User: The target is the CdiI immunity protein domain-containing protein.

Target sequence: MIKLMPDYQCFPLWEYDEFGLVANLNPEDLPISKVLIDKLILWSDMYDETLCLDDPINSAFKSIQDERKFKLLGSELFDLLREELTGQYDVIYQS

Starting minibinder: NAYLNLLAYVLSQENFQGALLDVALEFKKEVEEMLESGEITEEEREERTREFKKMAERVEEELAKAEQ

Here is the predicted structure of the unmutated complex.
């Protein structure tokens, strides 16, 4: 099972097995299109841009509109991941 | 309380899910070493793994609430 979930300075894909969380997955290691790989990396970069390295507690999107766009794009990536991984992995999304 | 200690540790990190993964991998390493040394049985390894999984799932649920 794969969870789509952003986190700072790592891939937004998390692998689970019957014993729980087991890996942070590189999109390039999945049987998915290069276009989807690139979109996942760009989406992760968008999340990383909110990280304030000097003051991480104050990391945030510049506006609520930017946050809504990020979540909308995440939902679109979730649908693409489910579609391209059909029959191979179950995919869940946590925004 | 092991749950509260894990939750507090994860919340102290910049990368919550990454911190949880690190603890999960260290847990798996520790129980495998204990099994290989004979300190625990296979049944004890399975019980400890089930208990850790429940605790980790509870931590993930709290993280999800905090991000609402």
């Amino acid at each position: 099972m794969i969870k789509l979930m952003p986190d700072y300075q790592c891939f937004p894909l998390w692998e689970y097995d019957e014993f729980g969380l087991v890996a942070n997955l590189n999109p390039e290691d999945l049987p998915i299109s290069k276009v989807l790989i690139d979109k996942l990396i760009l989406w992760s970069d968008m999340y990383d841009e909110t990280l304030c390295l000097d003051d991480p507690i104050n990391s945030a999107f510049k506006s609520i509109q930017d946050e809504r766009k990020f979540k909308l794009l995440g939902s679109e990536l979730f649908d693409l991941l489910r579609e391209e991984l059909t029959g191979q992995y179950d995919v869940i999304y946590q925004s | 309380n092991a749950y509260l200690n894990l939750l507090a540790y994860v919340l102290s990190q910049e990368n919550f899910q990454g911190a949880l993964l690190d603890v999960a991998l260290e847990f798996k390493k520790e129980v495998e070493e204990m099994l290989e040394s004979g300190e625990i049985t296979e049944e004890e390894r399975e019980e400890r793994t089930r208990e850790f999984k429940k605790m980790a799932e509870r931590v993930e649920e709290e993280l999800a609430k905090a991000e609402q």

All structures and effects on binding here are computed predictions, not measurements.

Would changing binder Gln17 to Arg make it bind better or worse?

Model: Worse than the starting baseline, by prediction. Gln17, in helix 2, lies against target Met5, Trp14 and Leu21 and hydrogen-bonds to target Tyr16 and, through its backbone, Asp7. The variant cannot be placed reliably; arginine may be too long and too charged for this partly hydrophobic site.

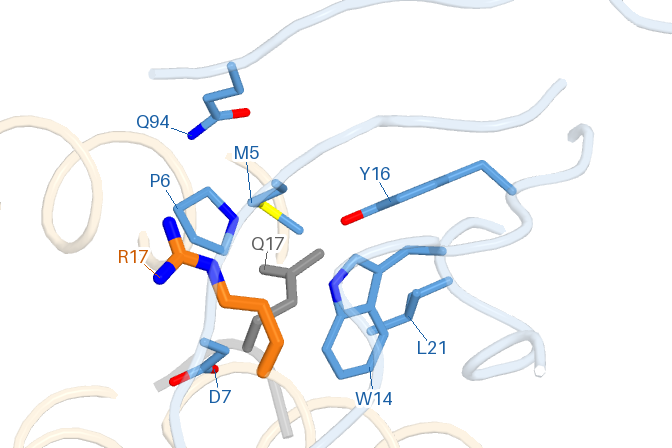
Gln17 to Arg, with the old side chain gray, the new one orange, and target residues including Met5, Trp14 and Tyr16 blue. Each close-up shows one of several predicted models, with close polar atoms joined by dashes; some don't hold up in repeat predictions, and the text doesn't count them.

User: Is the binder improved by Glu60 to Lys?

Model: It appears not; predicted binding worsens. Glu60, in helix 3, forms a salt bridge with target Lys3 and both touches and hydrogen-bonds to target Tyr16. The variant's placement is uncertain, but reversing the charge probably turns attraction into repulsion.

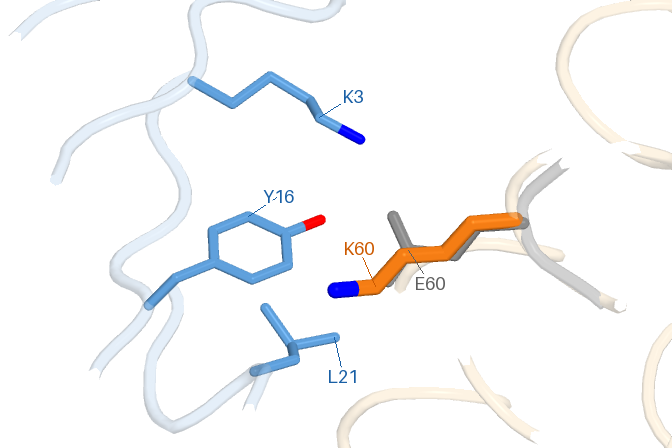
Glu60 to Lys, overlaid on the baseline pose, with target Lys3 and Tyr16.

User: Explain briefly how Asn15 to Thr changes binding.

Model: It erodes predicted binding. Asn15, in a binder loop, hydrogen-bonds to the backbone of target Tyr8. No dependable complex emerges with threonine, whose shorter, branched side chain may not reach that partner.

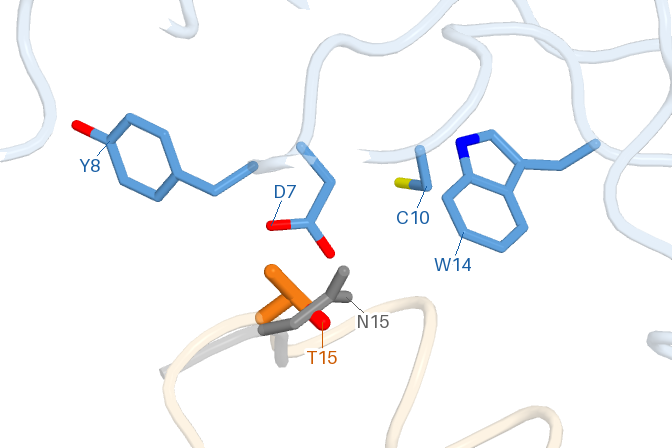
Asn15 to Thr, overlaid on the baseline pose, with target Asp7 and Tyr8.

User: Does Glu67 to Arg improve binding, or is it a liability?

Model: It improves modelled binding and enters the baseline. Glu67, near the end of helix 3, only grazes target Ser95. Arginine rests against target Met5 and hydrogen-bonds to the backbone of Pro6, although binder Leu21 loses contact with target Trp14. A long hydrogen-bond donor seems to suit this target loop.

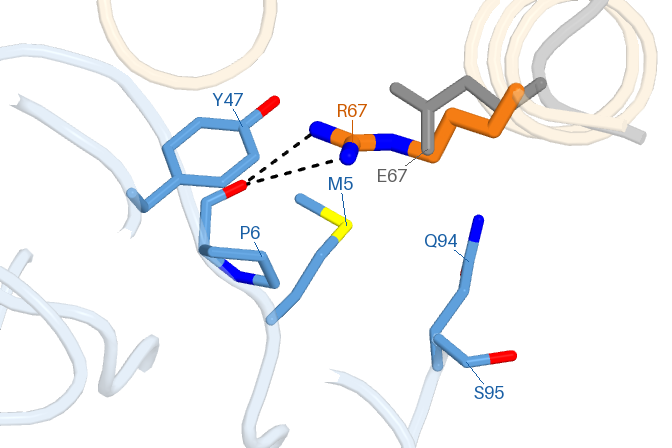
Glu67 to Arg, with target Met5, Pro6 and Ser95.

User: If we change Lys53 to Ile, what happens to affinity?

Model: Predicted affinity falls. Lys53, in helix 3, hydrogen-bonds to the backbone of target Glu18 and leans on Phe19. The variant has no clear binding position. Isoleucine offers hydrocarbon but no side-chain donor, so the missing bond is a likely cause.

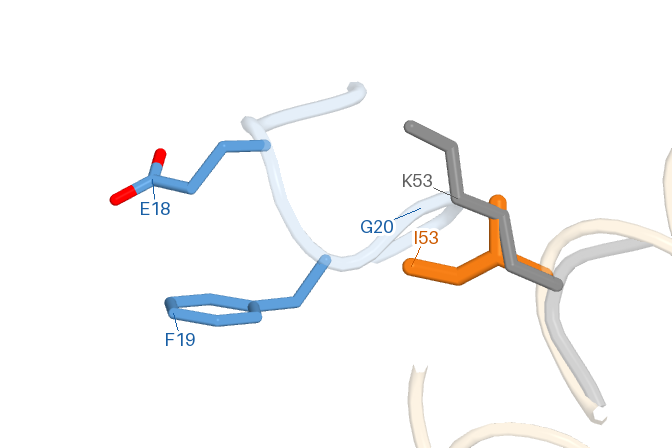
Lys53 to Ile, with target Glu18, Phe19 and Gly20.

User: Would the binder's Leu21 to Ser variant bind better or worse?

Model: Far worse than the baseline, as modelled. From helix 2, this leucine covers target Leu21, Val22 and Ala23. The serine variant finds no convincing fit, plausibly because a small polar group cannot bury that hydrophobic stretch.

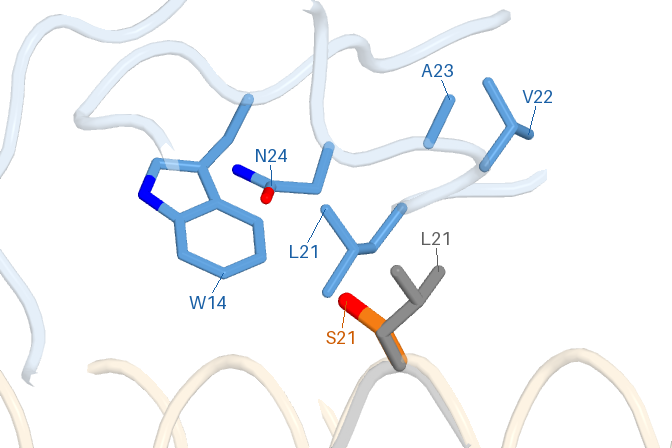
Binder Leu21 to Ser, overlaid on the baseline pose, with target Leu21, Val22 and Ala23.

User: Is the binder improved by Phe16 to Asn?

Model: It appears not; predicted binding is much worse. Phe16 bonds to target Asp7 only through its own backbone, so the contacts do not explain the drop, and the variant's pose is unresolved. Asparagine might unsettle the start of helix 2.

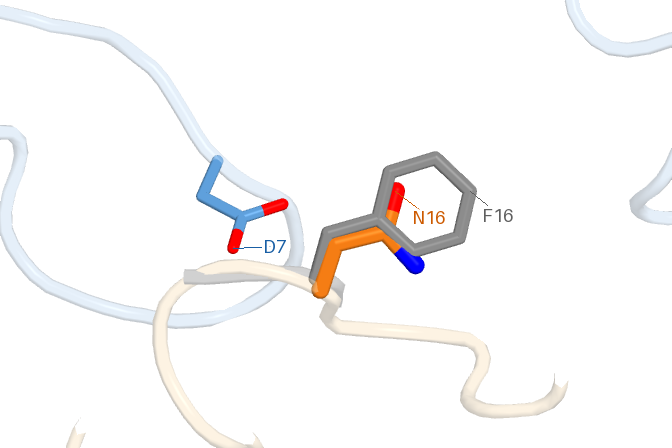
Phe16 to Asn, overlaid on the baseline pose, with target Asp7.

User: How does Thr49 to Leu change binding?

Model: It boosts predicted binding and is kept. Both side chains meet target Phe19 from helix 3, but leucine is more hydrophobic and favors helices, which may seat it better against the ring. Binder Arg50 also gains contact with target Phe19, and binder Lys53 now packs against target Glu18.

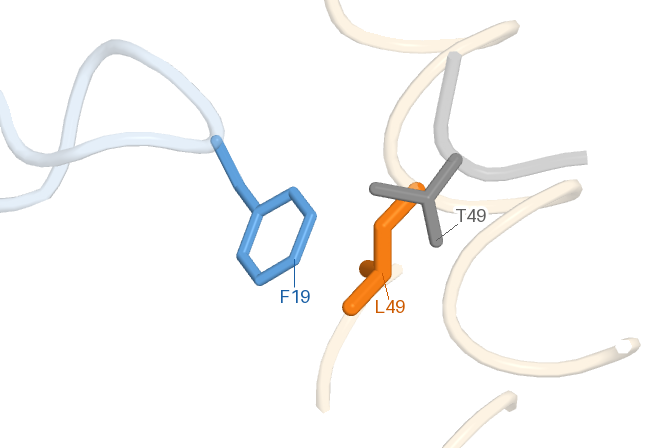
Thr49 to Leu, with target Phe19.

User: Does Lys28 to Arg help, or is it a liability?

Model: It improves computed binding and joins the baseline. Lys28, in helix 2, hydrogen-bonds to the backbone of target Leu21. Arginine keeps that bond, adds others to the backbones of target Phe19 and Gly20, forms a salt bridge with Asp17, and lies against Phe19 and Val22. Its broad guanidinium group can serve several acceptors at once, which likely suits this loop. Binder Leu25 also reaches target Val22.

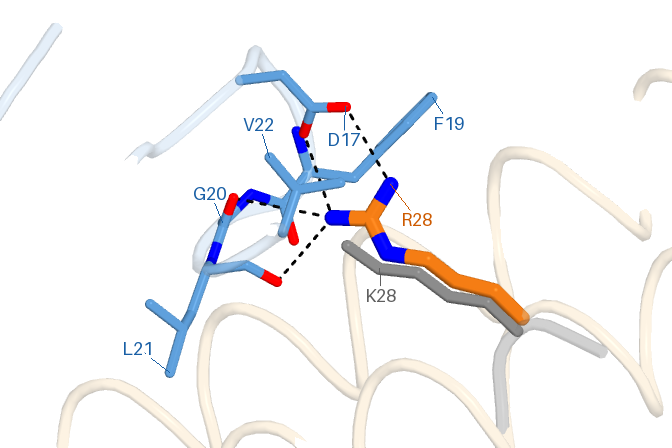
Lys28 to Arg, with target Asp17 and Phe19 through Val22.

User: If we change Arg28 to Ile, do we lose or gain affinity?

Model: Expected affinity falls sharply. Isoleucine can supply neither the salt bridge to target Asp17 nor the bonds to the neighboring backbone, which may be why no trustworthy pose results.

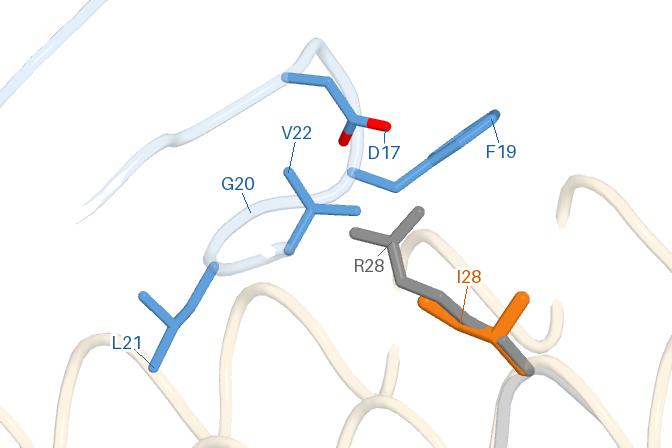
Arg28 to Ile, overlaid on the baseline pose, with target Asp17 and Phe19 through Val22.

User: Would the Leu63 to Ile variant bind better or worse?

Model: Neither; the prediction is about the same, so the baseline keeps leucine. Leu63, in helix 3, has no consistent target contact, and isoleucine merely brushes target Met5. The backbone of binder Gly18 gains a bond to target Asp7, without evident benefit.

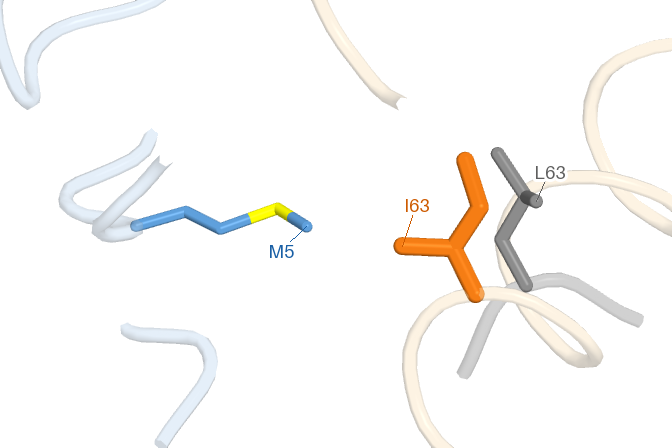
Leu63 to Ile, with target Met5.

User: Is the binder improved by Glu14 to Pro?

Model: It appears so in the prediction, and proline carries forward. In this binder loop, glutamate skims target Tyr8 and Gln9, while proline skims Asp7, Tyr8, Leu51 and Pro56. Binder Gly18 gains a backbone bond to target Asp7, and binder Leu21 regains target Trp14. However, binder Asn15 and Arg67 lose hydrogen bonds to target Tyr8 and Tyr47 respectively, and binder Leu25 leaves target Val22. These mixed changes give no clear explanation; proline may help by stiffening the loop.

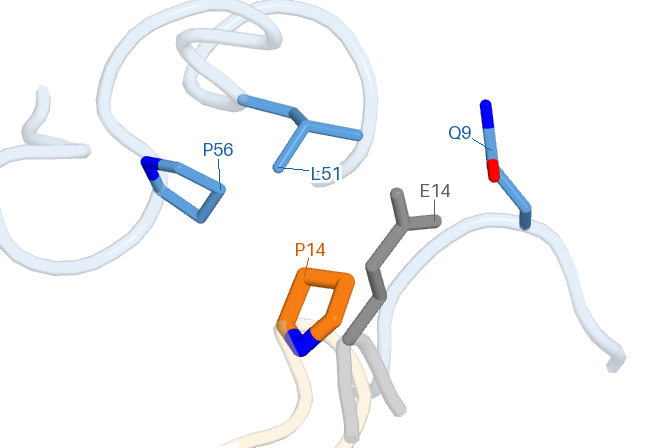
Glu14 to Pro, with target Gln9, Leu51 and Pro56.

User: Explain how binder Leu21 to Ser changes binding on this baseline.

Model: It erodes modelled binding, so leucine stays. Leucine spans target Trp14 and Leu21 through Asn24, whereas serine retains only Trp14. Binder Gln17 also loses its hold on target Asp7 and Trp14. Binder Asn15 bonds to target Asp7, and binder Ala24 and Leu25 settle against target Leu21, but these apparently cannot compensate.

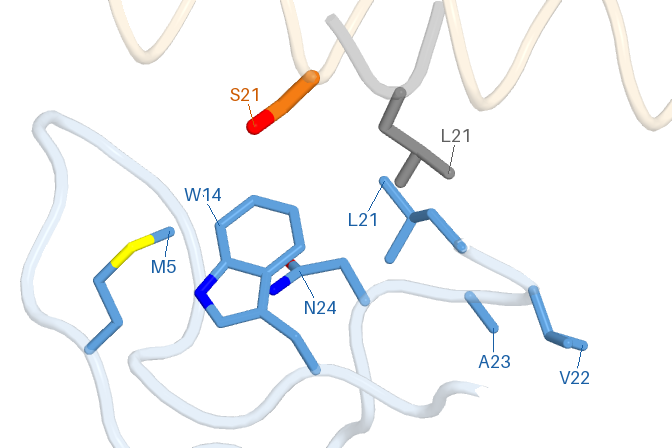
Binder Leu21 to Ser, with target Trp14 and Leu21 through Asn24.

User: Do Phe16 to Arg and Leu63 to Ile together help, or are they a liability?

Model: They improve predicted binding, and both are kept. Arg16 preserves the backbone bond to target Asp7, Ile63 adds a faint touch on target Met5, and binder Arg67 recovers its bond to target Tyr47. Ile63 was neutral earlier, which hints at a role for Arg16, but no variant isolates that substitution, so the gain belongs to the pair.

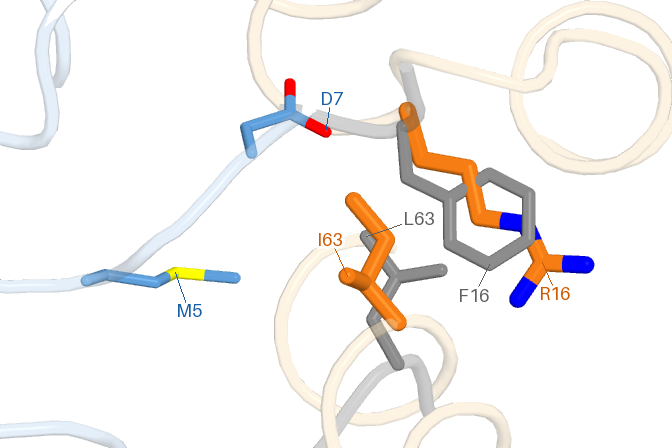
Phe16 to Arg and Leu63 to Ile, with target Met5 and Asp7.

User: If we change Arg28 to Phe, what happens to affinity?

Model: Computed affinity drops steeply. Arginine's salt bridge and hydrogen bonds to the target loop have no equivalent in a phenyl ring, and the variant cannot be positioned with confidence. Bulk alone seems insufficient.

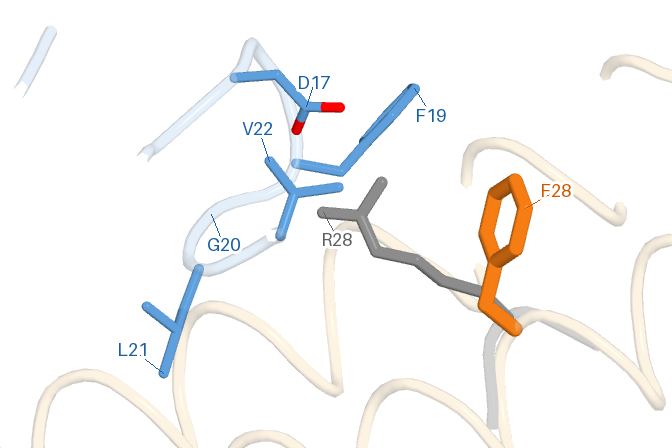
Arg28 to Phe, overlaid on the baseline pose, with target Asp17 and Phe19 through Val22.

User: Would the Arg28 to Ala variant bind better or worse?

Model: Far worse, by prediction. Alanine holds none of arginine's contacts, the binder shifts, and its Glu46 parts from target Phe19. Since small and large nonpolar residues all fare badly, the lost polar network is a likelier cause than crowding.

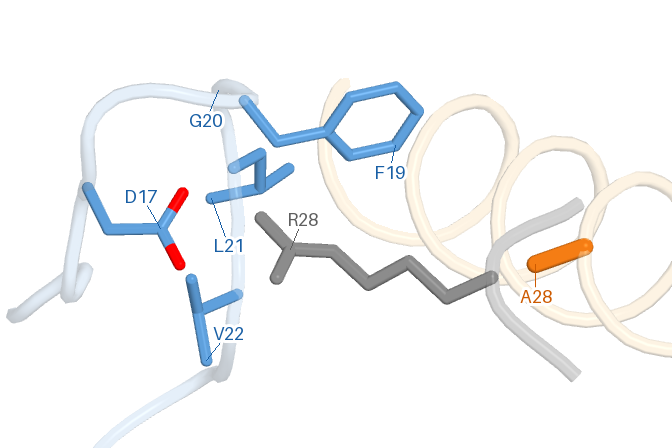
Arg28 to Ala, with target Asp17 and Phe19 through Val22.

User: Is the binder improved by Arg48 to Lys?

Model: It appears not; predicted binding hardly changes, and Arg48 remains. Neither side chain steadily engages the target from this helix 3 position, and the charge is conserved.

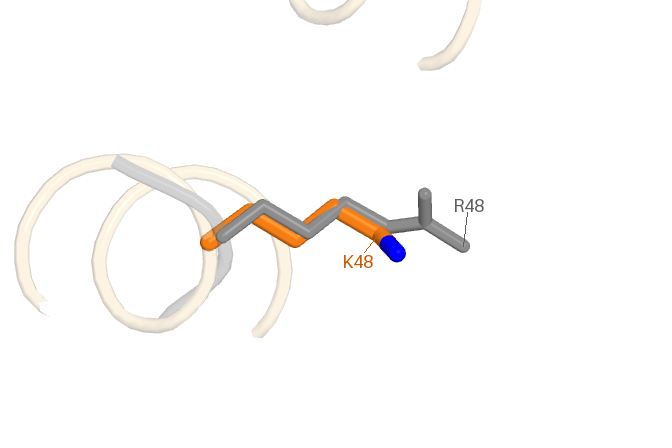
Arg48 to Lys, with no target residue near enough to draw.

User: How does Arg50 to Glu change binding?

Model: It leaves modelled binding about as is, so the baseline stands. Arg50, in helix 3, rests on target Phe19, while glutamate only grazes Glu18 and Phe19. Tolerance of a charge reversal suggests this contact is peripheral.

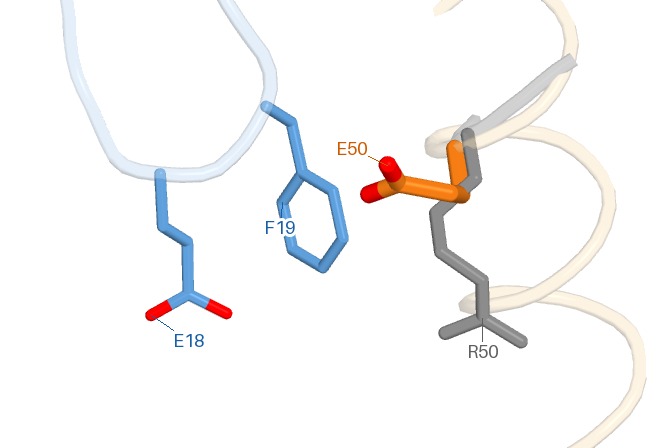
Arg50 to Glu, with target Glu18 and Phe19.

User: Which variant ranks best overall?

Model: The one combining Glu14 to Pro, Phe16 to Arg, Lys28 to Arg, Thr49 to Leu, Leu63 to Ile and Glu67 to Arg. It is predicted to bind far better than the start, with a confidently modelled interface.

Its sequence: NAYLNLLAYVLSQPNRQGALLDVALEFRKEVEEMLESGEITEEEREERLREFKKMAERVEEEIAKARQ

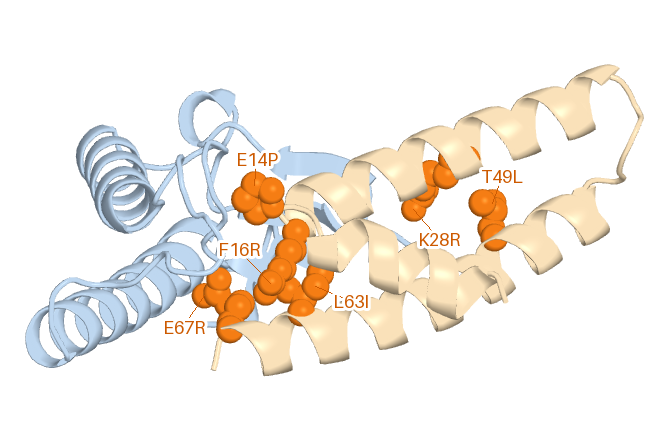
The whole final complex, with the target pale blue, the binder pale orange, and side chains that differ from the start as orange spheres.

User: What does this target want from a binder?

Model: The predictions favor two helices that combine hydrophobic cover with well-placed polar groups. On helix 2, they favor arginine at 28 for target Asp17 and the nearby backbone, leucine at 21 for the patch around target Trp14 and Val22, and glutamine at 17 for target Trp14 and Tyr16. The backbone of binder residues 16 to 18 holds target Asp7, and proline is preferred just before, at 14.

On helix 3, they favor leucine at 49 against target Phe19, lysine at 53 for the backbone of target Glu18, glutamate at 60 opposite target Lys3, and arginine at 67 beside target Met5 and Pro6. Binder positions 48, 50 and 63 tolerate the substitutions tried.

The predictions argue against nonpolar residues at 28, serine at 21, asparagine at 16, threonine at 15, arginine at 17, isoleucine at 53 and a positive charge at 60.